Interviewer: The target is a cyclase from Cryobacterium: MFTLHIEHTVTDYDAWKRMFDADPLDRKGSGVSGYRVMRPTGDTAAVMVELDFGSREAGERMSVALAELWKGPAAEMTINPRATLTETVESGTP

The starting minibinder is: SEAARRAVEEARAFLREYIEKTREAREHPGDPEAEERARLARRFFERMYEFQKEEDGVPPEIERAYRALQ

Co-folded model of the target and the binder:
């Protein structure tokens, strides 16, 4: 499983969440099999998103498309956006 | 309302990017990177339109822009 880990600060969480819910990247059509929207427990302006993929290539394509979103129409909503593509090497329950 | 005005401004930002990237692709015919950026910007706008239409409706200028893509 591959996961794109996304971090940024938002200028207005409700506005950002509205854009996220509009799904301009087409998560399902892009091969996202699951996602998480998270906020650090002590920092209400920071947002973390994880997108899961079945292939490295789908994750890489999403990274490119996401960079275009951040440079263009989402430029004023997000501060210091970054994405890291990861591969799950182990998961489990204690 | 303020939330509705912000939502319309967001959709306009997506429309502006679509227009700009389409213009850039026309200025560089056959450039695959410019074509891909225009394709992405079009898709971003279409999906924002579809969401905004169902939420609060869209101003006539945005409706016309969407119809022109069809």
């Amino acid at each position: 499983m591959f996961t794109l880990h996304i971090e940024h600060t938002v200028t207005d969480y409700d506005a950002w969440k509205r854009m996220f819910d509009a799904d301009p990247l087409d998560r399902k059509g892009s091969g996202v099999s699951g996602y998480r929207v998270m906020r650090p427990t002590g920092d209400t302006a920071a947002v973390m998103v994880e997108l899961d993929f079945g292939s490295r290539e789908a994750g890489e394509r999403m990274s490119v498309a996401l960079a275009e979103l951040w440079k263009g129409p989402a430029a004023e909503m997000t501060i210091n956006p970054r994405a890291t593509l990861t591969e799950t090497v182990e998961s489990g329950t204690p | 309302s303020e939330a509705a005005r912000r939502a319309v401004e967001e959709a306009r930002a997506f429309l502006r990017e679509y227009i700009e990237k389409t213009r850039e692709a026309r200025e560089h015919p056959g450039d695959p990177e410019a074509e891909e950026r225009a394709r992405l910007a079009r898709r971003f706008f279409e999906r924002m339109y579809e969401f905004q239409k169902e939420e609060d409706g869209v101003p006539p200028e945005i409706e016309r822009a969407y119809r022109a893509l069809q």

Designer: All structures and outcomes here are computational predictions, not experimental measurements.

Interviewer: The first design swaps E to K at position 10 and F to M at position 44. The binder's E10 touches target M77, while its F44 rests against target P24, L25, E68 and L69. Does binding go down?

Designer: Yes, predicted binding falls sharply. No reliable bound arrangement emerges, so there are no new contacts to read, and neither swap can be blamed alone. The starting sequence remains the working design.

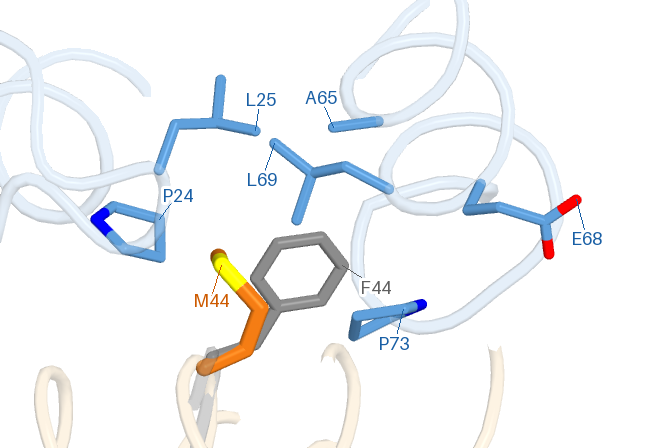
F to M at position 44, overlaid on the earlier pose, with the old side chain gray, the new one orange, and target P24, L25, E68 and L69 blue. Throughout, dashed lines are the polar contacts of just the one model drawn; a bond that most other predictions lack is treated as absent in the text.

Interviewer: Binder E17, in the first helix, lies against the target's loop residues G72 and P73. Is E to Q at position 17 harmful or helpful?

Designer: Harmful, by the prediction, so it is dropped. Glutamine touches the same residues. Its shape is similar but it lacks the charge, which may matter, though the contacts don't explain the decline.

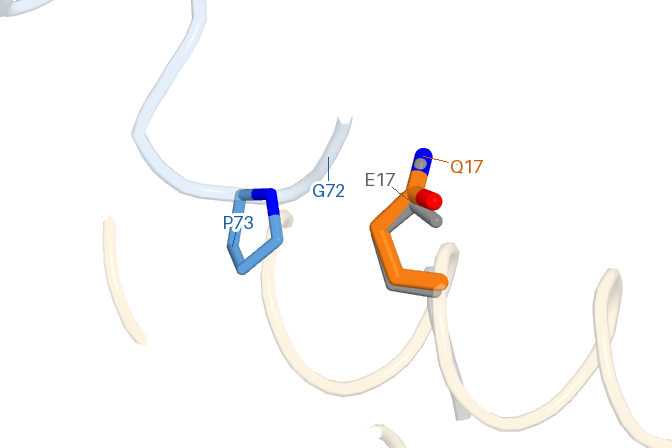
E to Q at position 17, beside target G72 and P73.

Interviewer: Take A to G at position 13 with F to Y at position 44. The alanine only grazes target P73, and the phenylalanine covers the patch around target L25 and L69. Does this design gain or lose affinity?

Designer: It loses a great deal of predicted affinity and has no dependable pose, so neither swap stays. Glycine may loosen the first helix, and tyrosine's hydroxyl may suit that greasy patch poorly, but the effects can't be separated.

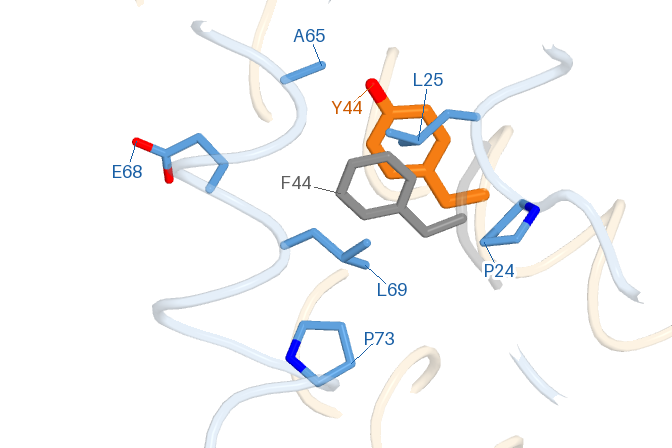
F to Y at position 44, with target P24, L25, E68 and L69.

Interviewer: Were the binder to carry only F to I at position 44, on that same patch, how would it fare?

Designer: Likely worse than the working design, which stands. Isoleucine keeps target P24, L25 and L69 but misses E68. Binder F14 also loses target P24, while binder E17 leaves target G72 and sits near the like-charged E68. A short side chain that branches near the backbone may fit this spot poorly.

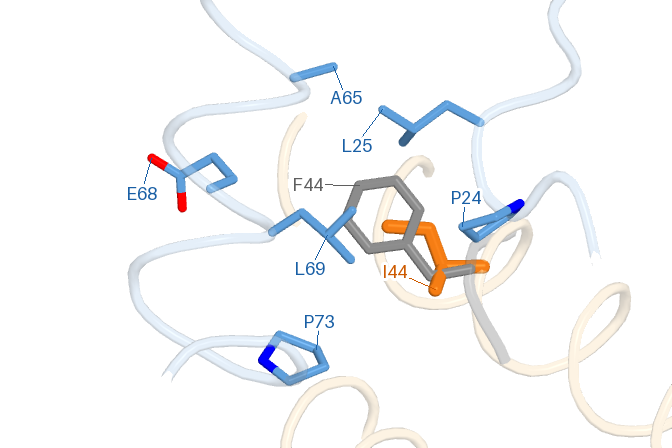
F to I at position 44, with target P24, L25, E68 and L69.

Interviewer: Next come E to K at position 10, beside target M77, and F to A at position 14. Binder F14 nestles among target M19, P24, L69 and P73. Is this design predicted to bind more strongly?

Designer: No, it is predicted to bind far more weakly, and both swaps are discarded. No convincing complex forms in the model. Removing the ring plausibly hollows out the hydrophobic center of the interface, although the charge reversal could contribute.

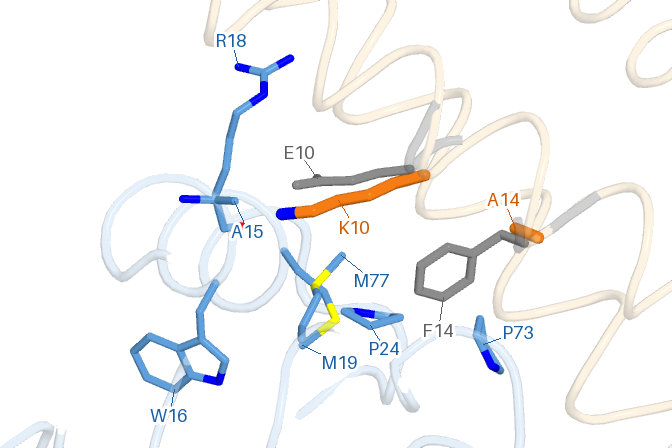
E to K at position 10 and F to A at position 14, overlaid on the earlier pose, with target M19, P24, P73 and M77.

Interviewer: Consider A to K at position 13, where alanine just brushes target P73. Compared with the working design, does binding improve?

Designer: Yes, modelled binding improves. The lysine forms a salt bridge with target E76, so its length and positive charge probably recruit a partner that alanine cannot reach. K13 joins the working design.

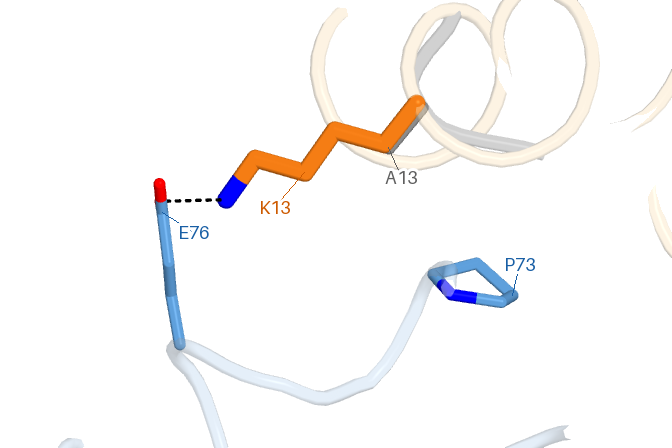
A to K at position 13, with target P73 and E76.

Interviewer: Now pair E to N at position 17 with F to M at position 44. The glutamate meets target G72 and P73, and the ring meets target P24, L25, E68 and L69. Does binding drop?

Designer: No, predicted binding rises instead, and both swaps carry forward. Asparagine keeps target P73, methionine keeps target P24, L25 and L69, and binder K13 now leans on P73 too. Flexible, unbranched methionine may adapt to the patch better than isoleucine, but the credit belongs to the pair.

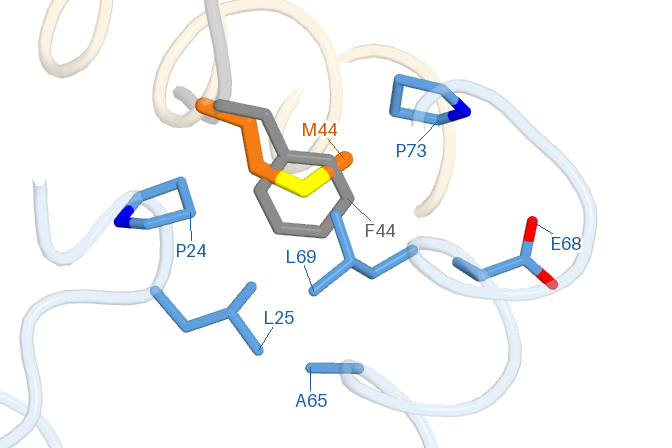
F to M at position 44, with target P24, L25, E68 and L69.

Interviewer: Binder L40, in the second helix, sits against A65 and E68 on a target helix. Does L to K at position 40 help or hurt?

Designer: It is predicted to hurt, so leucine stays. Lysine finds no lasting partner, despite the nearby acid. Binder R37 also loses target E68, and binder M44 loses target L69. Leucine's nonpolar bulk probably helps seat this stretch of the helix.

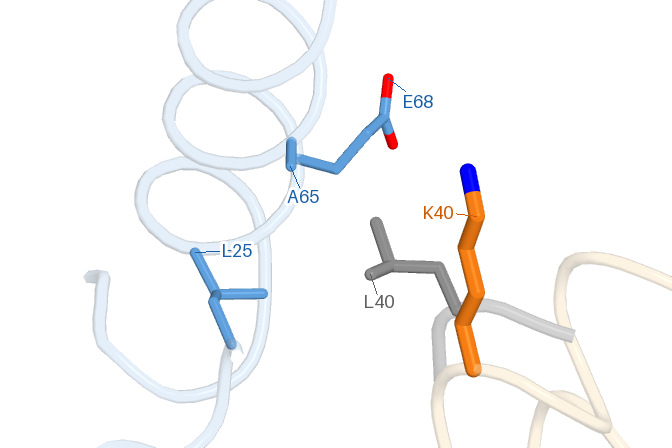
L to K at position 40, with target L25, A65 and E68.

Interviewer: What about E to L at position 10 with Y to A at position 49? The glutamate touches target M77, while the tyrosine has no stable contact with the target. Is affinity gained or lost?

Designer: Predicted affinity is lost, and the working design is unchanged. Leucine reaches target R18, M19 and M77, but R18 loses its hydrogen bond with binder Q52 and its contact with binder E55. Disturbing that arginine may outweigh the added packing, or removing the tyrosine may unsettle the binder itself.

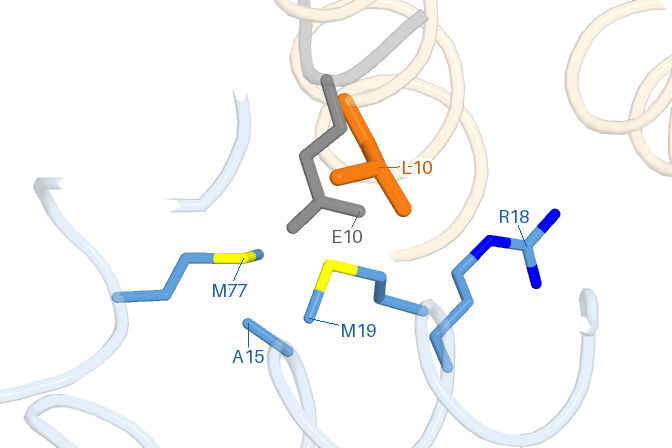
E to L at position 10, with target A15, R18, M19 and M77.

Interviewer: Suppose the binder carries E to D at position 10 and N to T at position 17, where the present residues touch target M77 and P73 respectively. How would it fare?

Designer: Likely far worse than the working design, so neither is kept. Aspartate trades M77 for a salt bridge with target R18, threonine retains P73, and binder K21 pairs with target E68. However, binder A7, F51 and Q52 all lose R18. The new salt bridges apparently cannot make up for that.

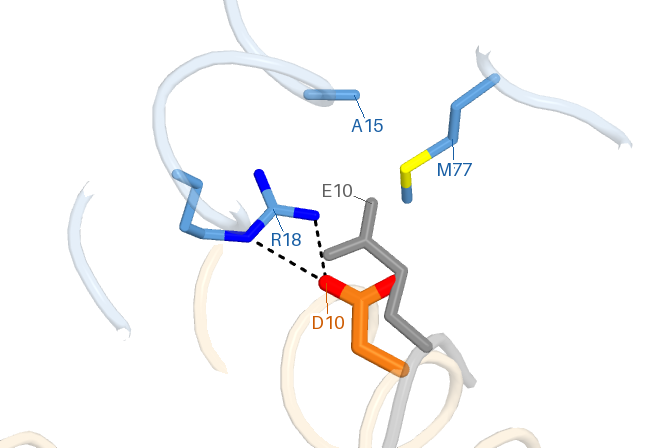
E to D at position 10, with target A15, R18 and M77.

Interviewer: Another design has K to E at position 21 and R to M at position 47. The lysine skims target E68. The arginine forms salt bridges with target D23 and D26, hydrogen-bonds to the D23 backbone and presses against P24 and D26. Is stronger binding predicted?

Designer: No, much weaker binding is predicted, with no trustworthy pose, and both are set aside. Methionine cannot replace arginine's charge pairing with that acidic loop, which is a likely cause. Placing a glutamate near target E68 could add repulsion.

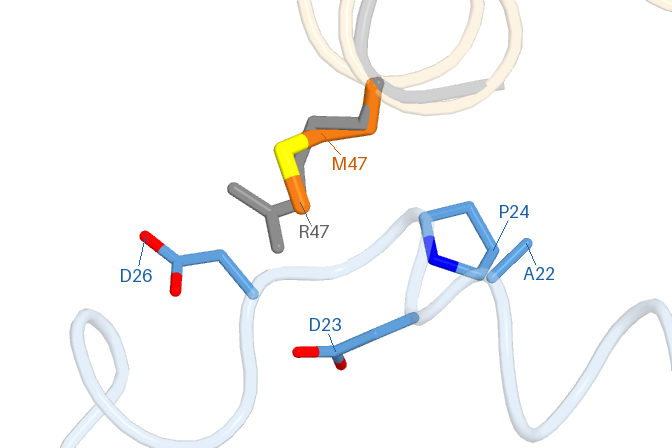
R to M at position 47, overlaid on the earlier pose, with target A22, D23, P24 and D26.

Interviewer: Binder A7 lies against target R18. Does A to Y at position 7 improve on the working design?

Designer: No, computed binding declines, so alanine remains. Tyrosine touches target R18 and A22, but binder F51, Q52 and E55 lose their hold on R18. The large ring seems to crowd an arginine that the second helix already engages.

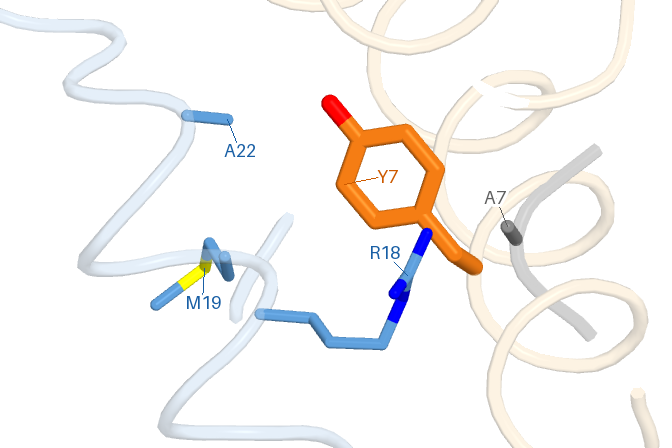
A to Y at position 7, with target R18, M19 and A22.

Interviewer: Then there is A to L at position 11 with A to L at position 34, one in each helix. Neither alanine consistently touches the target. Does binding go down?

Designer: No, it is predicted to go up, and both enter the working design. The leucines make no steady contact with the target either. Elsewhere, binder R6 gains target A15, binder R37 forms a salt bridge with target E68, and binder M48 meets target M19, though binder E55 loses target R18. Better packing within the binder may be responsible, but that is an inference, and neither swap is tested alone.

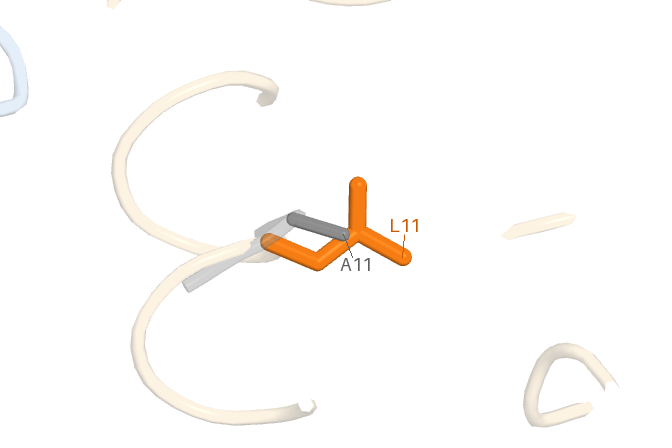
A to L at position 11, with no target residue near enough to draw.

Interviewer: Is F to E at position 14 harmful or helpful? That ring sits among target M19, P24, L69 and P73.

Designer: Very harmful, according to the prediction, so F14 stays. The model cannot place this binder with confidence. As a lone swap, it shows that the position matters, probably because a charged carboxylate is costly to bury and cannot replace the ring's packing.

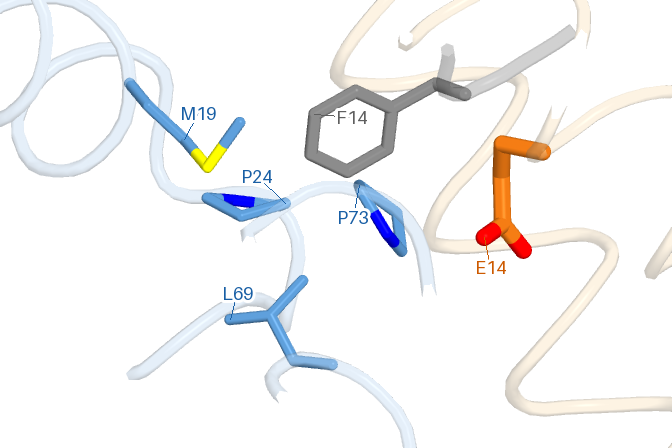
F to E at position 14, with target M19, P24, L69 and P73.

Interviewer: Take K to A at position 13 with M to F at position 44, restoring the starting residues. The lysine engages target P73 and E76, and the methionine touches target P24, L25 and L69. Does affinity rise or fall?

Designer: Expected affinity falls, so K13 and M44 remain. Alanine hardly reaches P73 and gives up the salt bridge, while phenylalanine covers the same patch plus target E68. The lost bridge fits the earlier gain from lysine alone, so this doesn't establish that methionine beats phenylalanine.

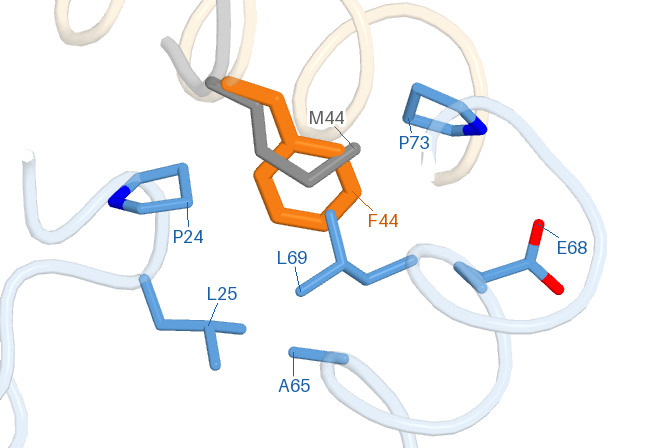
M to F at position 44, with target P24, L25, E68 and L69.

Interviewer: How would the binder fare with F to W at position 14 and M to Y at position 44? Both present residues touch target P24 and L69, with the phenylalanine also on M19 and P73, and the methionine on L25.

Designer: Likely far worse than the working design, so neither is adopted. Tyrosine keeps methionine's partners, but tryptophan loses target P24. Binder R6 and L40 also lose target A15 and A65 respectively. The larger rings together may overfill the patch they share.

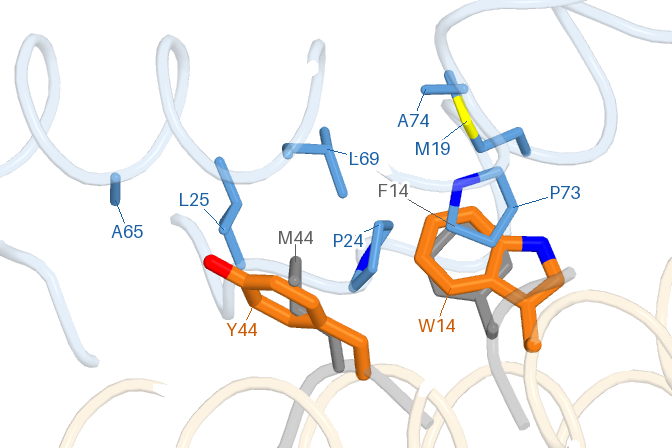
F to W at position 14 and M to Y at position 44, with target M19, P24, L25, L69 and P73.

Interviewer: Which design is best overall?

Designer: The one carrying A to L at positions 11 and 34, A to K at position 13, E to N at position 17 and F to M at position 44. It has a confidently modelled interface and is predicted to bind far better than the start: SEAARRAVEELRKFLRNYIEKTREAREHPGDPELEERARLARRMFERMYEFQKEEDGVPPEIERAYRALQ

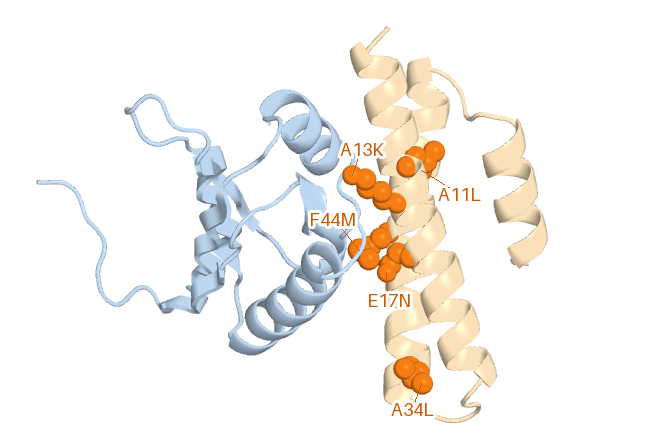
The whole final complex, with the target pale blue, the binder pale orange and side chains that differ from the start as orange spheres.

Interviewer: What does this target want from a binder?

Designer: The predictions favor a closely fitted hydrophobic center: phenylalanine at binder position 14, methionine at 44 together with asparagine at 17, and leucine at 40. These cover target M19, P24, L25, A65, L69 and P73.

Around that center, they favor long, positive side chains facing the target's acids. The clearest case is binder K13 with E76, and the best design also pairs its R47 with D23 and D26, R37 with E68, and R6 with D12. Target R18 seems best served by the binder's small A7, aromatic F51 and hydrogen-bonding Q52. Binder E10 is best left against target M77, and leucines at 11 and 34 appear to help indirectly as a pair.

The predictions argue against glutamate at 14, glutamine at 17, lysine at 40, isoleucine at 44 and a bulky ring at 7. Tryptophan at 14 and tyrosine at 44 also look unfavorable, though they appear only in paired swaps. New contacts are best avoided when they cost the existing hold on target R18.